Client: The target is a DUF1871 family protein from Paenibacillus, possibly a single domain of it: MTKKITLIINDWNPIEIYPLLDIEYDSEVKQIYELLTLNDTKYELAEKIYQVFEKNFGKLFQNTLIECEVIAEKILNALNN

The starting antibody Fv is: VH: QVQLVQSGAEVKKPGSSVKVSCKASGGNIIKQAISWVRQAPGQGLEWMGWIFLADGNTNYAQKFQGRVIITADESSNTAYMELNSLKSEDTAVYYCAKNYQIKRKSTGRFRILGPVIWGQGTMVTVSS VL: DIVLTQTPLSLPVSLGDQASISCRSSQSLLHSDGNTYLHWYLQKPGQSPKLLIYKVSNRLSGVPDRFSGSGSGTDFTLKISRVEAEDLGVYFCSQTDDNYKFTFGAGTKLELK

The predicted pose of the binder on its target:
Amino acid sequence: MTKKITLIINDWNPIEIYPLLDIEYDSEVKQIYELLTLNDTKYELAEKIYQVFEKNFGKLFQNTLIECEVIAEKILNALNN
Amino acid sequence: QVQLVQSGAEVKKPGSSVKVSCKASGGNIIKQAISWVRQAPGQGLEWMGWIFLADGNTNYAQKFQGRVIITADESSNTAYMELNSLKSEDTAVYYCAKNYQIKRKSTGRFRILGPVIWGQGTMVTVSS
Amino acid sequence: DIVLTQTPLSLPVSLGDQASISCRSSQSLLHSDGNTYLHWYLQKPGQSPKLLIYKVSNRLSGVPDRFSGSGSGTDFTLKISRVEAEDLGVYFCSQTDDNYKFTFGAGTKLELK
């Protein structure tokens, strides 16, 4: 369920947390999962990912919407398998 | 991963000031809390303070309050430590280091554990 | 502020020995969030310090499992089950207080007999 999303977000590590605990992004993963809908395109999910991280981290989140599109595609692919 | 490279050794007279630089590469300094830690010859480690540029926050050890100024410049990706009114007992190697830290703006929760990645050190010698 | 007292200050060993280093704090290191922010560093000769263990017992990635940390309250221990040549140097304990200030112990020099 959210475990696949957790692995993707932890590998991405956009806040550059070191050392990174497995549970570090759990709240962000939950928020993304709560916003996710069956019909999301990668572009719609990318906006949601961007909004979650920008809200939670502000200036610490310096990744672009384009980077979020790459992450969204990985998440959608993982959820369809 | 962030790497930290410091400016070269300095020799100073008592009463003067020193400013040591710490340039980051492989990561953006705005995301980092940067500590300064010194080590006198043959002695232990002494934390001086840190800066977390994203917040504009600094934190100083009480011993150095009023004498140390820690700053950072996002455009040059560089942190600085300035120590004023130097005395001979300020002779030490000065390290910058990236801390483990995390802050969530949405909850205000801030967690900072201590130095993780260290610069190479800068010898500052204070002698007459 | 919080004082960390390390014992011994010098620890002579033979390679293959078990080593044990103590760190005692002037007050409890149990933080209001339920965590204990006690950390261990190794400084090899001519090098910058390196973090080994954070929050009492958590090894940083790449740190061998012969290193273990334990303790609670005011009393903490770093153990090395079988000392290797690369383990020689000075070990420091460190803490992070409720005001996000750090202090270090004076160090324990692990050296060959």

Consultant: Every structure and every effect on binding discussed here is predicted by computation, not measured.

Client: Take H:G27T with H:Y100F. H: and L: mark the heavy and light chains, unprefixed residues are the target's, and numbering is sequential along each chain. H:G27 in CDR-H1 grazes E16, while H:Y100 in CDR-H3 lies against I17, Y18 and P19 and hydrogen-bonds to E24.

Consultant: The pair is predicted to diminish binding, and the variant cannot be placed reliably on the target. Phenylalanine lacks the hydroxyl that could bond to E24, but replacing a flexible glycine may also matter.

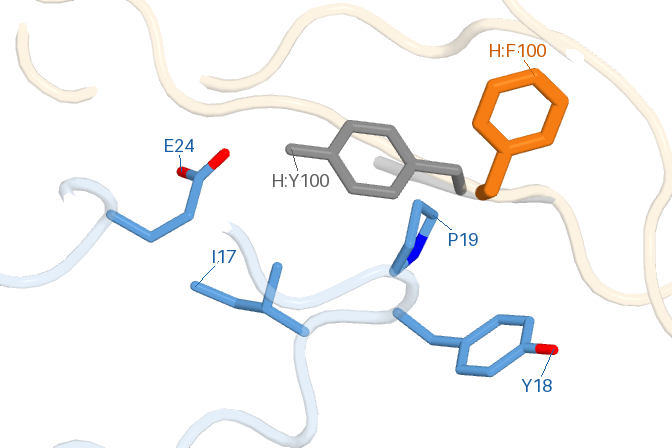
H:Y100F beside I17, Y18, P19 and E24, with the old side chain gray, the new one orange and target residues blue. In every panel, a dashed line is a polar contact in that particular model; a bond that most other predictions lack is treated as absent in the text.

Client: What about H:K31T, H:I102P and H:V116A? H:K31 forms a salt bridge with E16, bonds to the P14 backbone and contacts L60 and Q62. In CDR-H3, H:I102 meets I17, E24 and F57, and H:V116 meets Y18.

Consultant: They are predicted to diminish binding, with no dependable model of the complex. Threonine has neither lysine's reach nor its charge, proline constrains the loop, and alanine offers Y18 less surface. Any of these could contribute.

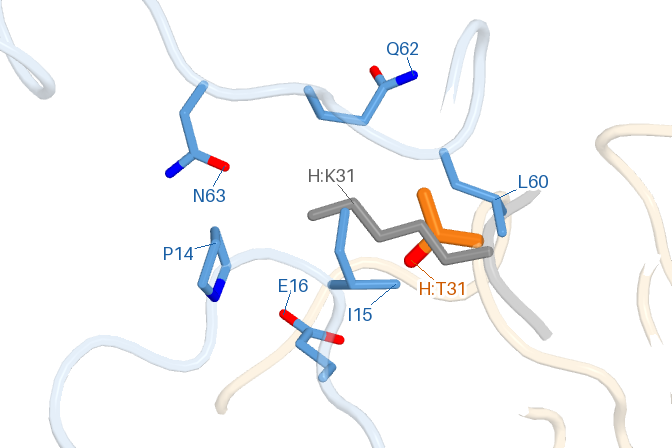
H:K31T with P14, E16, L60 and Q62.

Client: And H:K103L with H:R104D, both in CDR-H3? H:K103 only brushes N56, F57 and L60. H:R104 pairs with E28, bonds to the E24 backbone and rests on F57.

Consultant: This variant is expected to diminish binding, and its position is uncertain. Swapping a salt-bridging arginine for aspartate, while removing a neighboring positive charge, probably suits these glutamates poorly.

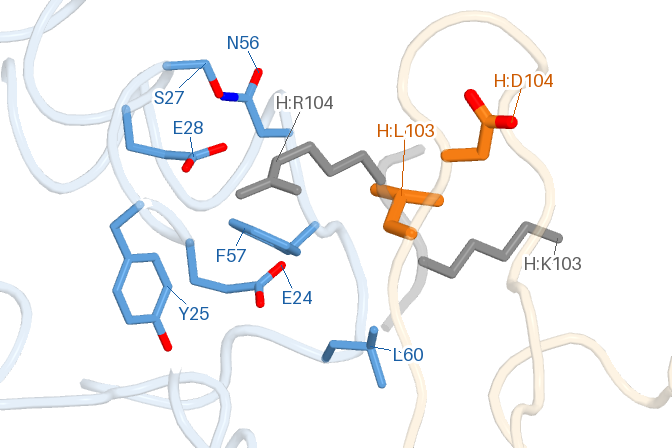
H:R104D and H:K103L near E24, E28 and F57, overlaid on the earlier design's pose.

Client: Suppose the side chains stay hydrophobic, with H:I102L at the I17, E24 and F57 contact and H:V116F at Y18?

Consultant: That is predicted to diminish binding, and no trustworthy arrangement emerges. Shape may matter here, since leucine branches differently and phenylalanine is much bulkier than valine.

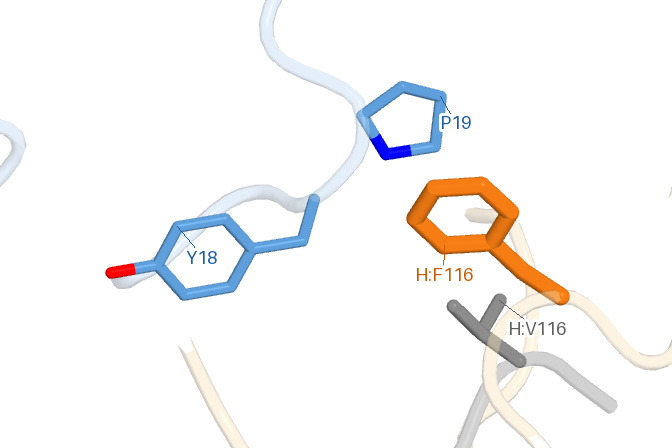
H:V116F next to Y18 and P19.

Client: How about H:Y100W, H:Q101F and H:I102T? The tyrosine covers I17 through P19 and bonds to E24, the glutamine has no lasting contact, and the isoleucine touches I17, E24 and F57.

Consultant: Together they are predicted to boost binding greatly, and all three carry forward in the best design so far. H:W100 spreads over Y18, P19 and L21 and bonds to the P19 backbone. H:F101 nestles against I15, I17 and L60, while H:T102 touches E24.

Nearby, H:K31 reaches I15, and H:K103 bonds to E24 and S27. H:Q32 loses its bond to E16, and H:R104 lets go of E24 and E28. Burying more hydrophobic surface under aromatic rings plausibly outweighs those losses, though no single mutation can take the credit.

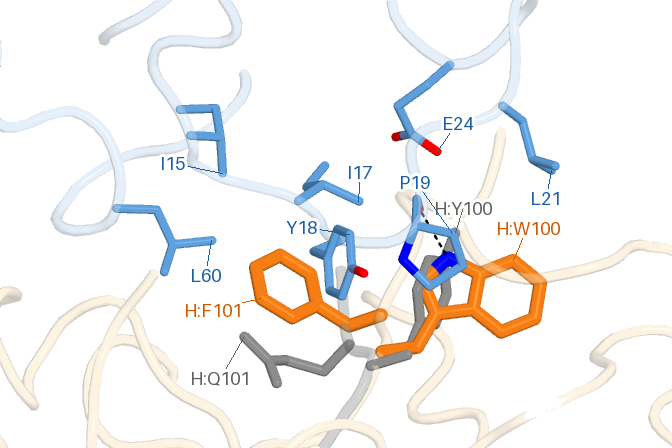
H:Y100W and H:Q101F among I15, I17, Y18, P19, L21 and L60.

Client: From there, what do H:W100I, H:T102Y and H:V116I do? They replace the ring over Y18, P19 and L21, the threonine at E24 and the valine at Y18.

Consultant: They are predicted to diminish binding sharply, and the antibody shifts. H:I100 touches I17, Y18 and P19, but loses L21 and the backbone bond. H:Y102 reaches I17, F57 and L60 and bonds to E24, H:I116 adds P19, and H:R104 regains E28. However, H:K31 and H:F101 both leave I15. The new contacts apparently cannot replace the fit around the tryptophan.

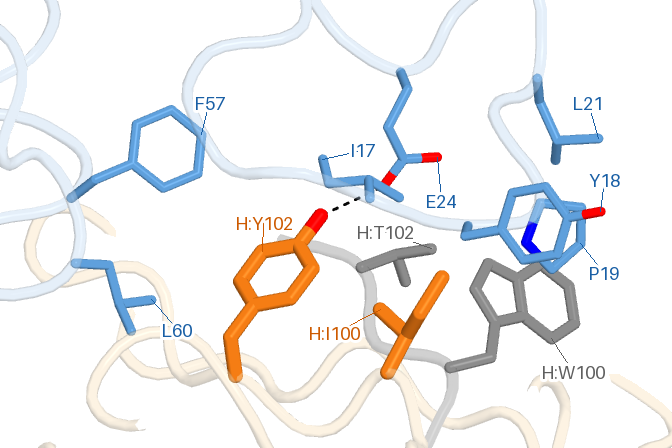
H:W100I and H:T102Y with I17, P19, L21, E24 and F57.

Client: Consider H:K31S, L:Y54V and L:L60Y. The lysine spans P14 through E16 plus L60 and Q62. Framework residue L:Y54 leans on P19, and L:L60 in CDR-L2 on Y18 and P19.

Consultant: Here the mutations are expected to diminish binding heavily, leaving the docking unresolved. Serine cannot form the E16 salt bridge, and the light-chain substitutions may spoil the fit around P19.

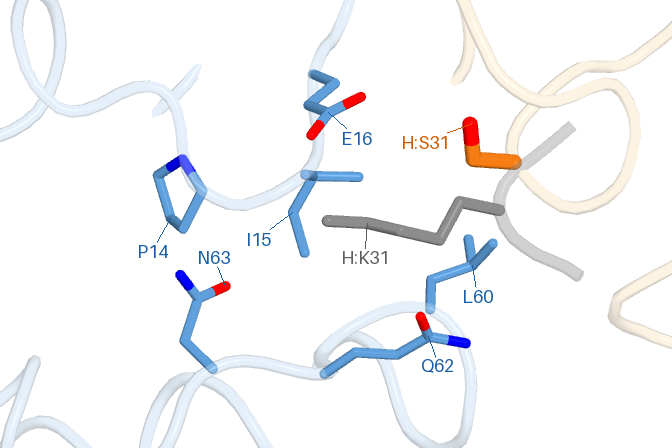
H:K31S near P14, I15, E16, L60 and Q62.

Client: What of H:K103L with H:K105R? H:K103 now bonds to E24 through its backbone, bonds to S27, pairs with E28 and contacts N56 and F57. H:K105 has no persistent partner.

Consultant: Predicted binding is essentially unchanged, so neither mutation is adopted. H:L103 keeps N56 and F57 but loses the polar links. H:R105 forms salt bridges with E24 and E28, bonds to the E24 backbone and touches S27. It seems to take over the lysine's job, so gain and loss may cancel.

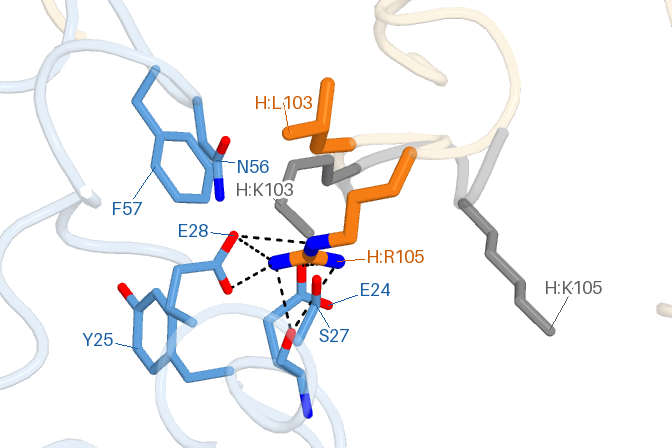
H:K103L and H:K105R by E24, S27, E28, N56 and F57.

Client: And H:K105R with H:D55L in CDR-H2? Neither original residue holds a steady contact with the target.

Consultant: This combination is predicted to diminish binding severely, with no convincing placement. The arginine was tolerated in the previous variant, so suspicion falls on H:D55L. Target contacts do not explain it, though the aspartate might support its own loop.

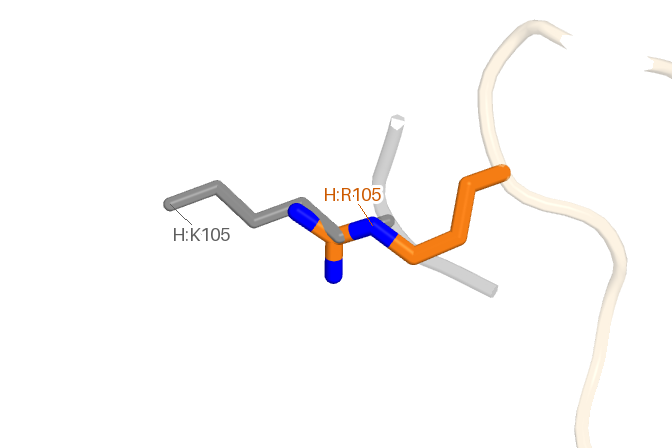
H:K105R, with no target residue close enough to be drawn.

Client: What happens with H:W100H and H:F101Q? The tryptophan covers Y18, P19 and L21, and the phenylalanine sits against I15, I17 and L60.

Consultant: The pair is computed to diminish binding substantially. H:H100 contacts I17, Y18 and P19 without L21 or the backbone bond, and H:Q101 just skims I17. H:Q32 regains E16, but H:T102 and the H:K103 backbone lose E24. These more polar side chains probably cover the hydrophobic patch less well.

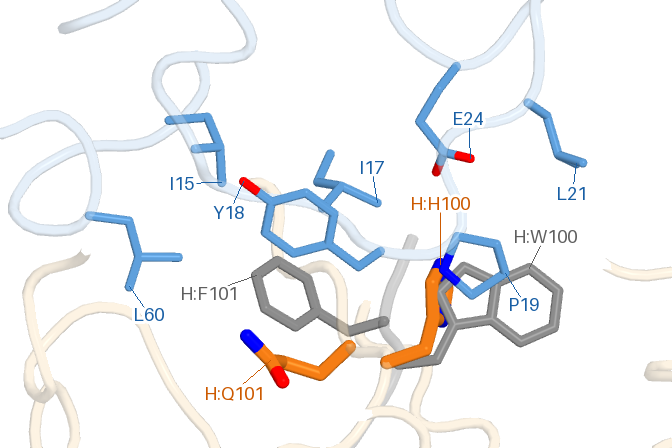
H:W100H and H:F101Q beside I15, I17, P19, L21 and L60.

Client: Take H:F101Q, again at I15, I17 and L60, with H:F52H and L:S61F. H:F52 in CDR-H2 rests against L60, and L:S61 in CDR-L2 scarcely reaches Y18.

Consultant: These are predicted to diminish binding markedly, and the complex is poorly defined. Both phenylalanines being replaced flank L60, which likely prefers nonpolar neighbors. The light-chain mutation's share is unknown.

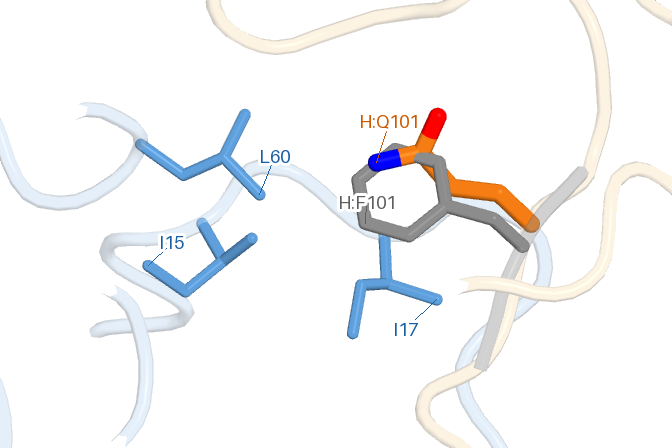
H:F101Q with I15, I17 and L60.

Client: How do H:K31N, H:F101E and H:F110I fare? They alter the partner of E16, the ring on I15 and I17, and a CDR-H3 ring contacting F57 and L60.

Consultant: The set is expected to diminish binding greatly, and gives no reliable geometry. Asparagine cannot form the salt bridge, glutamate would be costly to bury among hydrophobic residues, and isoleucine lacks the broad aromatic face. Their effects cannot be separated.

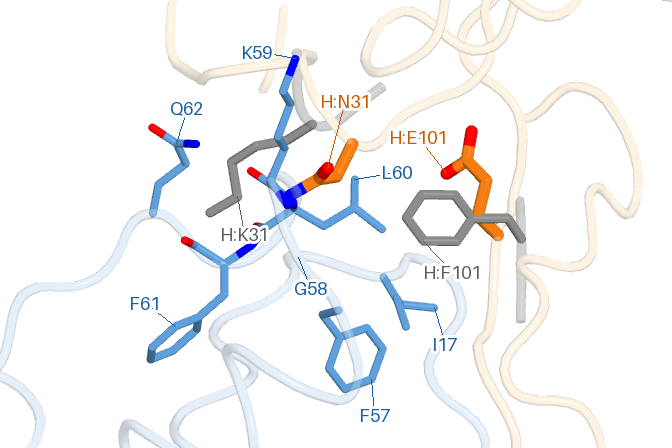
H:K31N and H:F101E near I17, F57, L60 and Q62, superimposed on the earlier design's pose.

Client: What about H:F101A, at that same I15, I17 and L60 patch, plus L:Y54E at the P19 contact?

Consultant: They are predicted to diminish binding steeply, and where the antibody sits is unclear. Alanine would leave the patch largely uncovered, and glutamate is a poor substitute for an aromatic ring against proline.

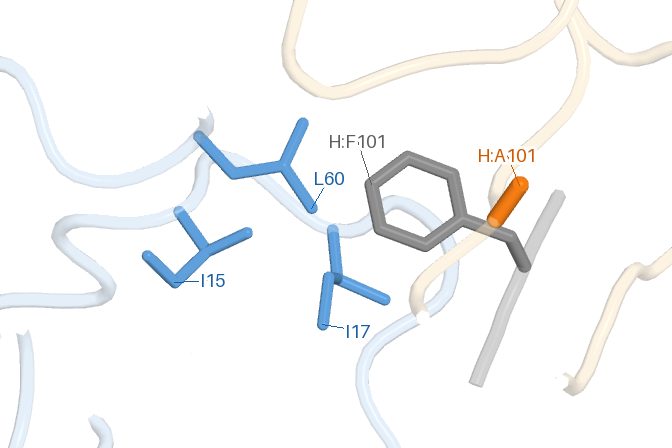
H:F101A with I15, I17 and L60, laid onto the earlier design's pose.

Client: And H:A54V, H:F101Y and H:K103L? H:A54 in CDR-H2 touches L60, H:F101 lies on I15, I17 and L60, and H:K103 engages E24, S27, E28, N56 and F57.

Consultant: This trio is modelled to diminish binding considerably, without a credible bound structure. Valine or the added hydroxyl may crowd L60. The lysine's charge also disappears, this time without H:R105 to compensate.

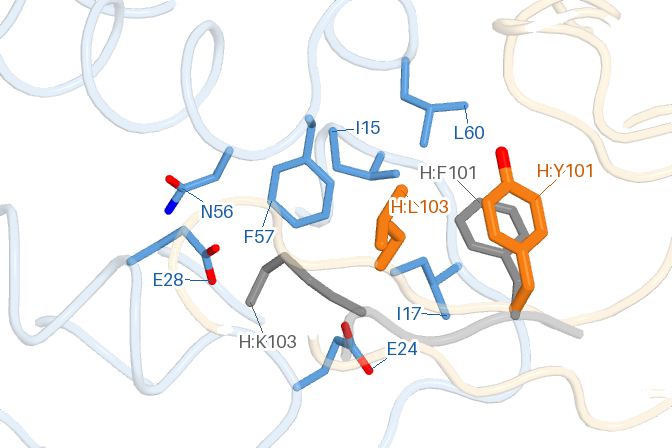
H:K103L and H:F101Y around I15, I17, E24, E28 and L60, overlaid on the earlier design's pose.

Client: What about H:R104D with H:K105R? In the best design so far, neither original residue keeps a steady hold on the target.

Consultant: They are predicted to boost binding strongly, and both carry forward in the new best design so far. H:R105 pairs with E24 and E28, bonds to the E24 backbone and lies against S27. H:K103 gives up S27 and E28 and bonds to the N56 backbone instead.

H:D104 makes no lasting contact, so any benefit is presumably indirect, perhaps easing repulsion in a very basic loop. Its earlier appearance removed a working salt bridge along with the H:K103 charge, whereas here the neighboring arginine serves E28. H:K105R brought no gain in its other pairings, so the credit belongs to the combination.

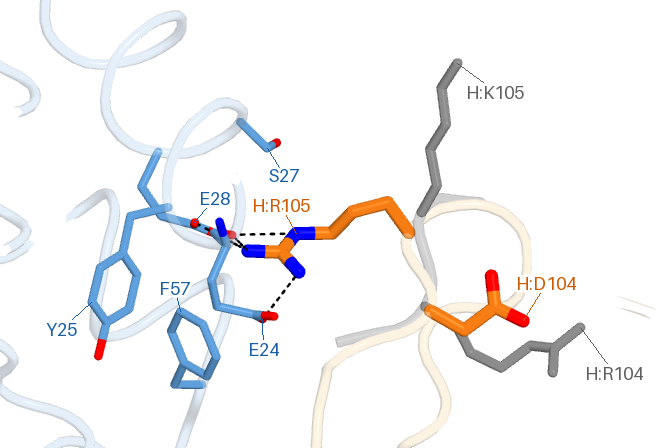
H:K105R and H:R104D beside E24, S27 and E28.

Client: From that design, how about H:A54R, H:F110Q and H:V116H? The alanine touches L60, the phenylalanine F57 and L60, and the valine Y18 and P19.

Consultant: They are predicted to diminish binding drastically, and the orientation cannot be trusted. Each puts a polar or charged group at a largely hydrophobic contact, a likely common cause.

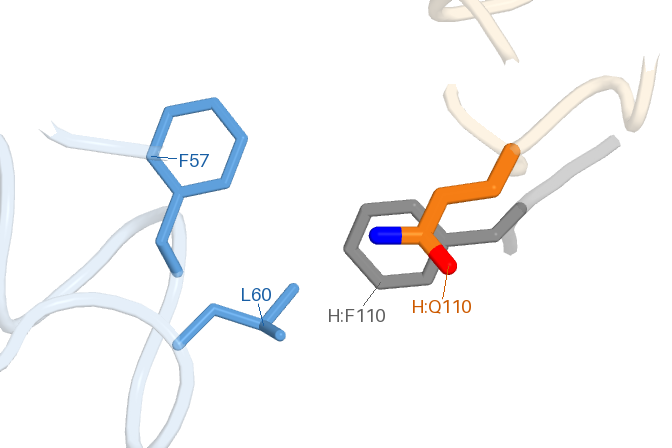
H:F110Q with F57 and L60, superimposed on the earlier design's pose.

Client: And H:N28F with H:A54G? H:N28 in CDR-H1 hydrogen-bonds to Q62, and H:A54 contacts L60.

Consultant: The two are expected to diminish binding by a wide margin. H:F28 lies against Q62 without the hydrogen bond, and H:G54 only brushes K59 and L60. Losing that bond, the methyl group or both probably loosens this edge of the interface.

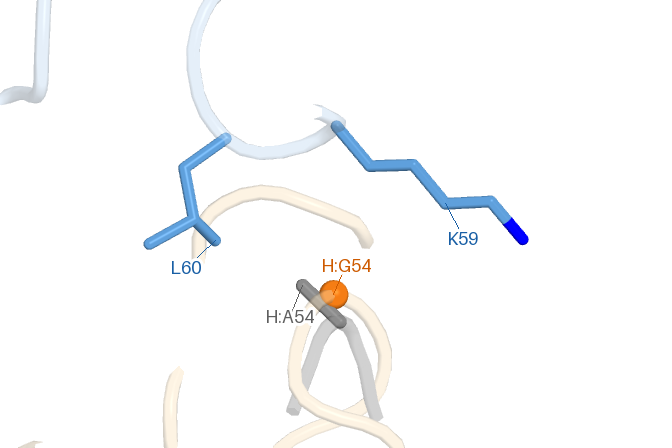
H:A54G next to K59 and L60.

Client: Which design is best overall?

Consultant: The one carrying H:Y100W, H:Q101F, H:I102T, H:R104D and H:K105R. It has a confidently modelled interface and is predicted to bind far better than the start. Its sequence is: VH: QVQLVQSGAEVKKPGSSVKVSCKASGGNIIKQAISWVRQAPGQGLEWMGWIFLADGNTNYAQKFQGRVIITADESSNTAYMELNSLKSEDTAVYYCAKNWFTKDRSTGRFRILGPVIWGQGTMVTVSS VL: DIVLTQTPLSLPVSLGDQASISCRSSQSLLHSDGNTYLHWYLQKPGQSPKLLIYKVSNRLSGVPDRFSGSGSGTDFTLKISRVEAEDLGVYFCSQTDDNYKFTFGAGTKLELK

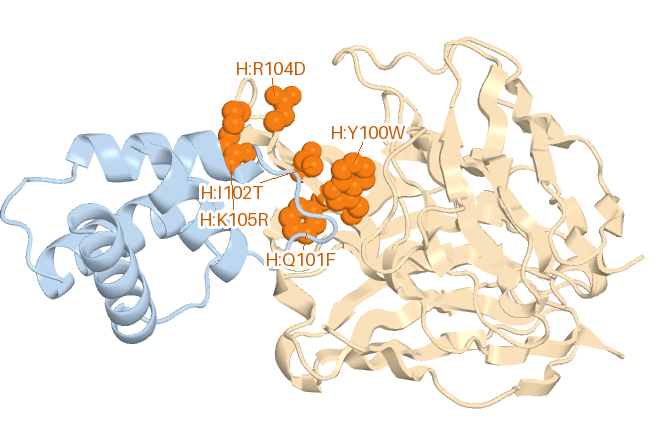
The whole final complex, with the target pale blue, the binder pale orange and side chains that differ from the start as orange spheres.

Client: So what does this target want from a binder?

Consultant: The predictions favor aromatic cover for its hydrophobic loops: H:W100 over Y18, P19 and L21, H:F101 against I15, I17 and L60, and H:F52 and H:F110 around L60. H:V116, L:Y54 and L:L60 complete the fit at Y18 and P19, with small residues at H:A54 and H:T102.

They also favor long, positive side chains at the glutamates, H:K31 for E16 and H:R105 for E24 and E28, the latter alongside H:D104. H:K103 and H:N28 supply hydrogen bonds to N56 and Q62.

They disfavor shrinking the aromatic residues, putting polar groups on the hydrophobic patches, removing a salt bridge without a replacement, and making H:D55 hydrophobic. Because the mutations always come in groups, these preferences for individual positions remain inferences.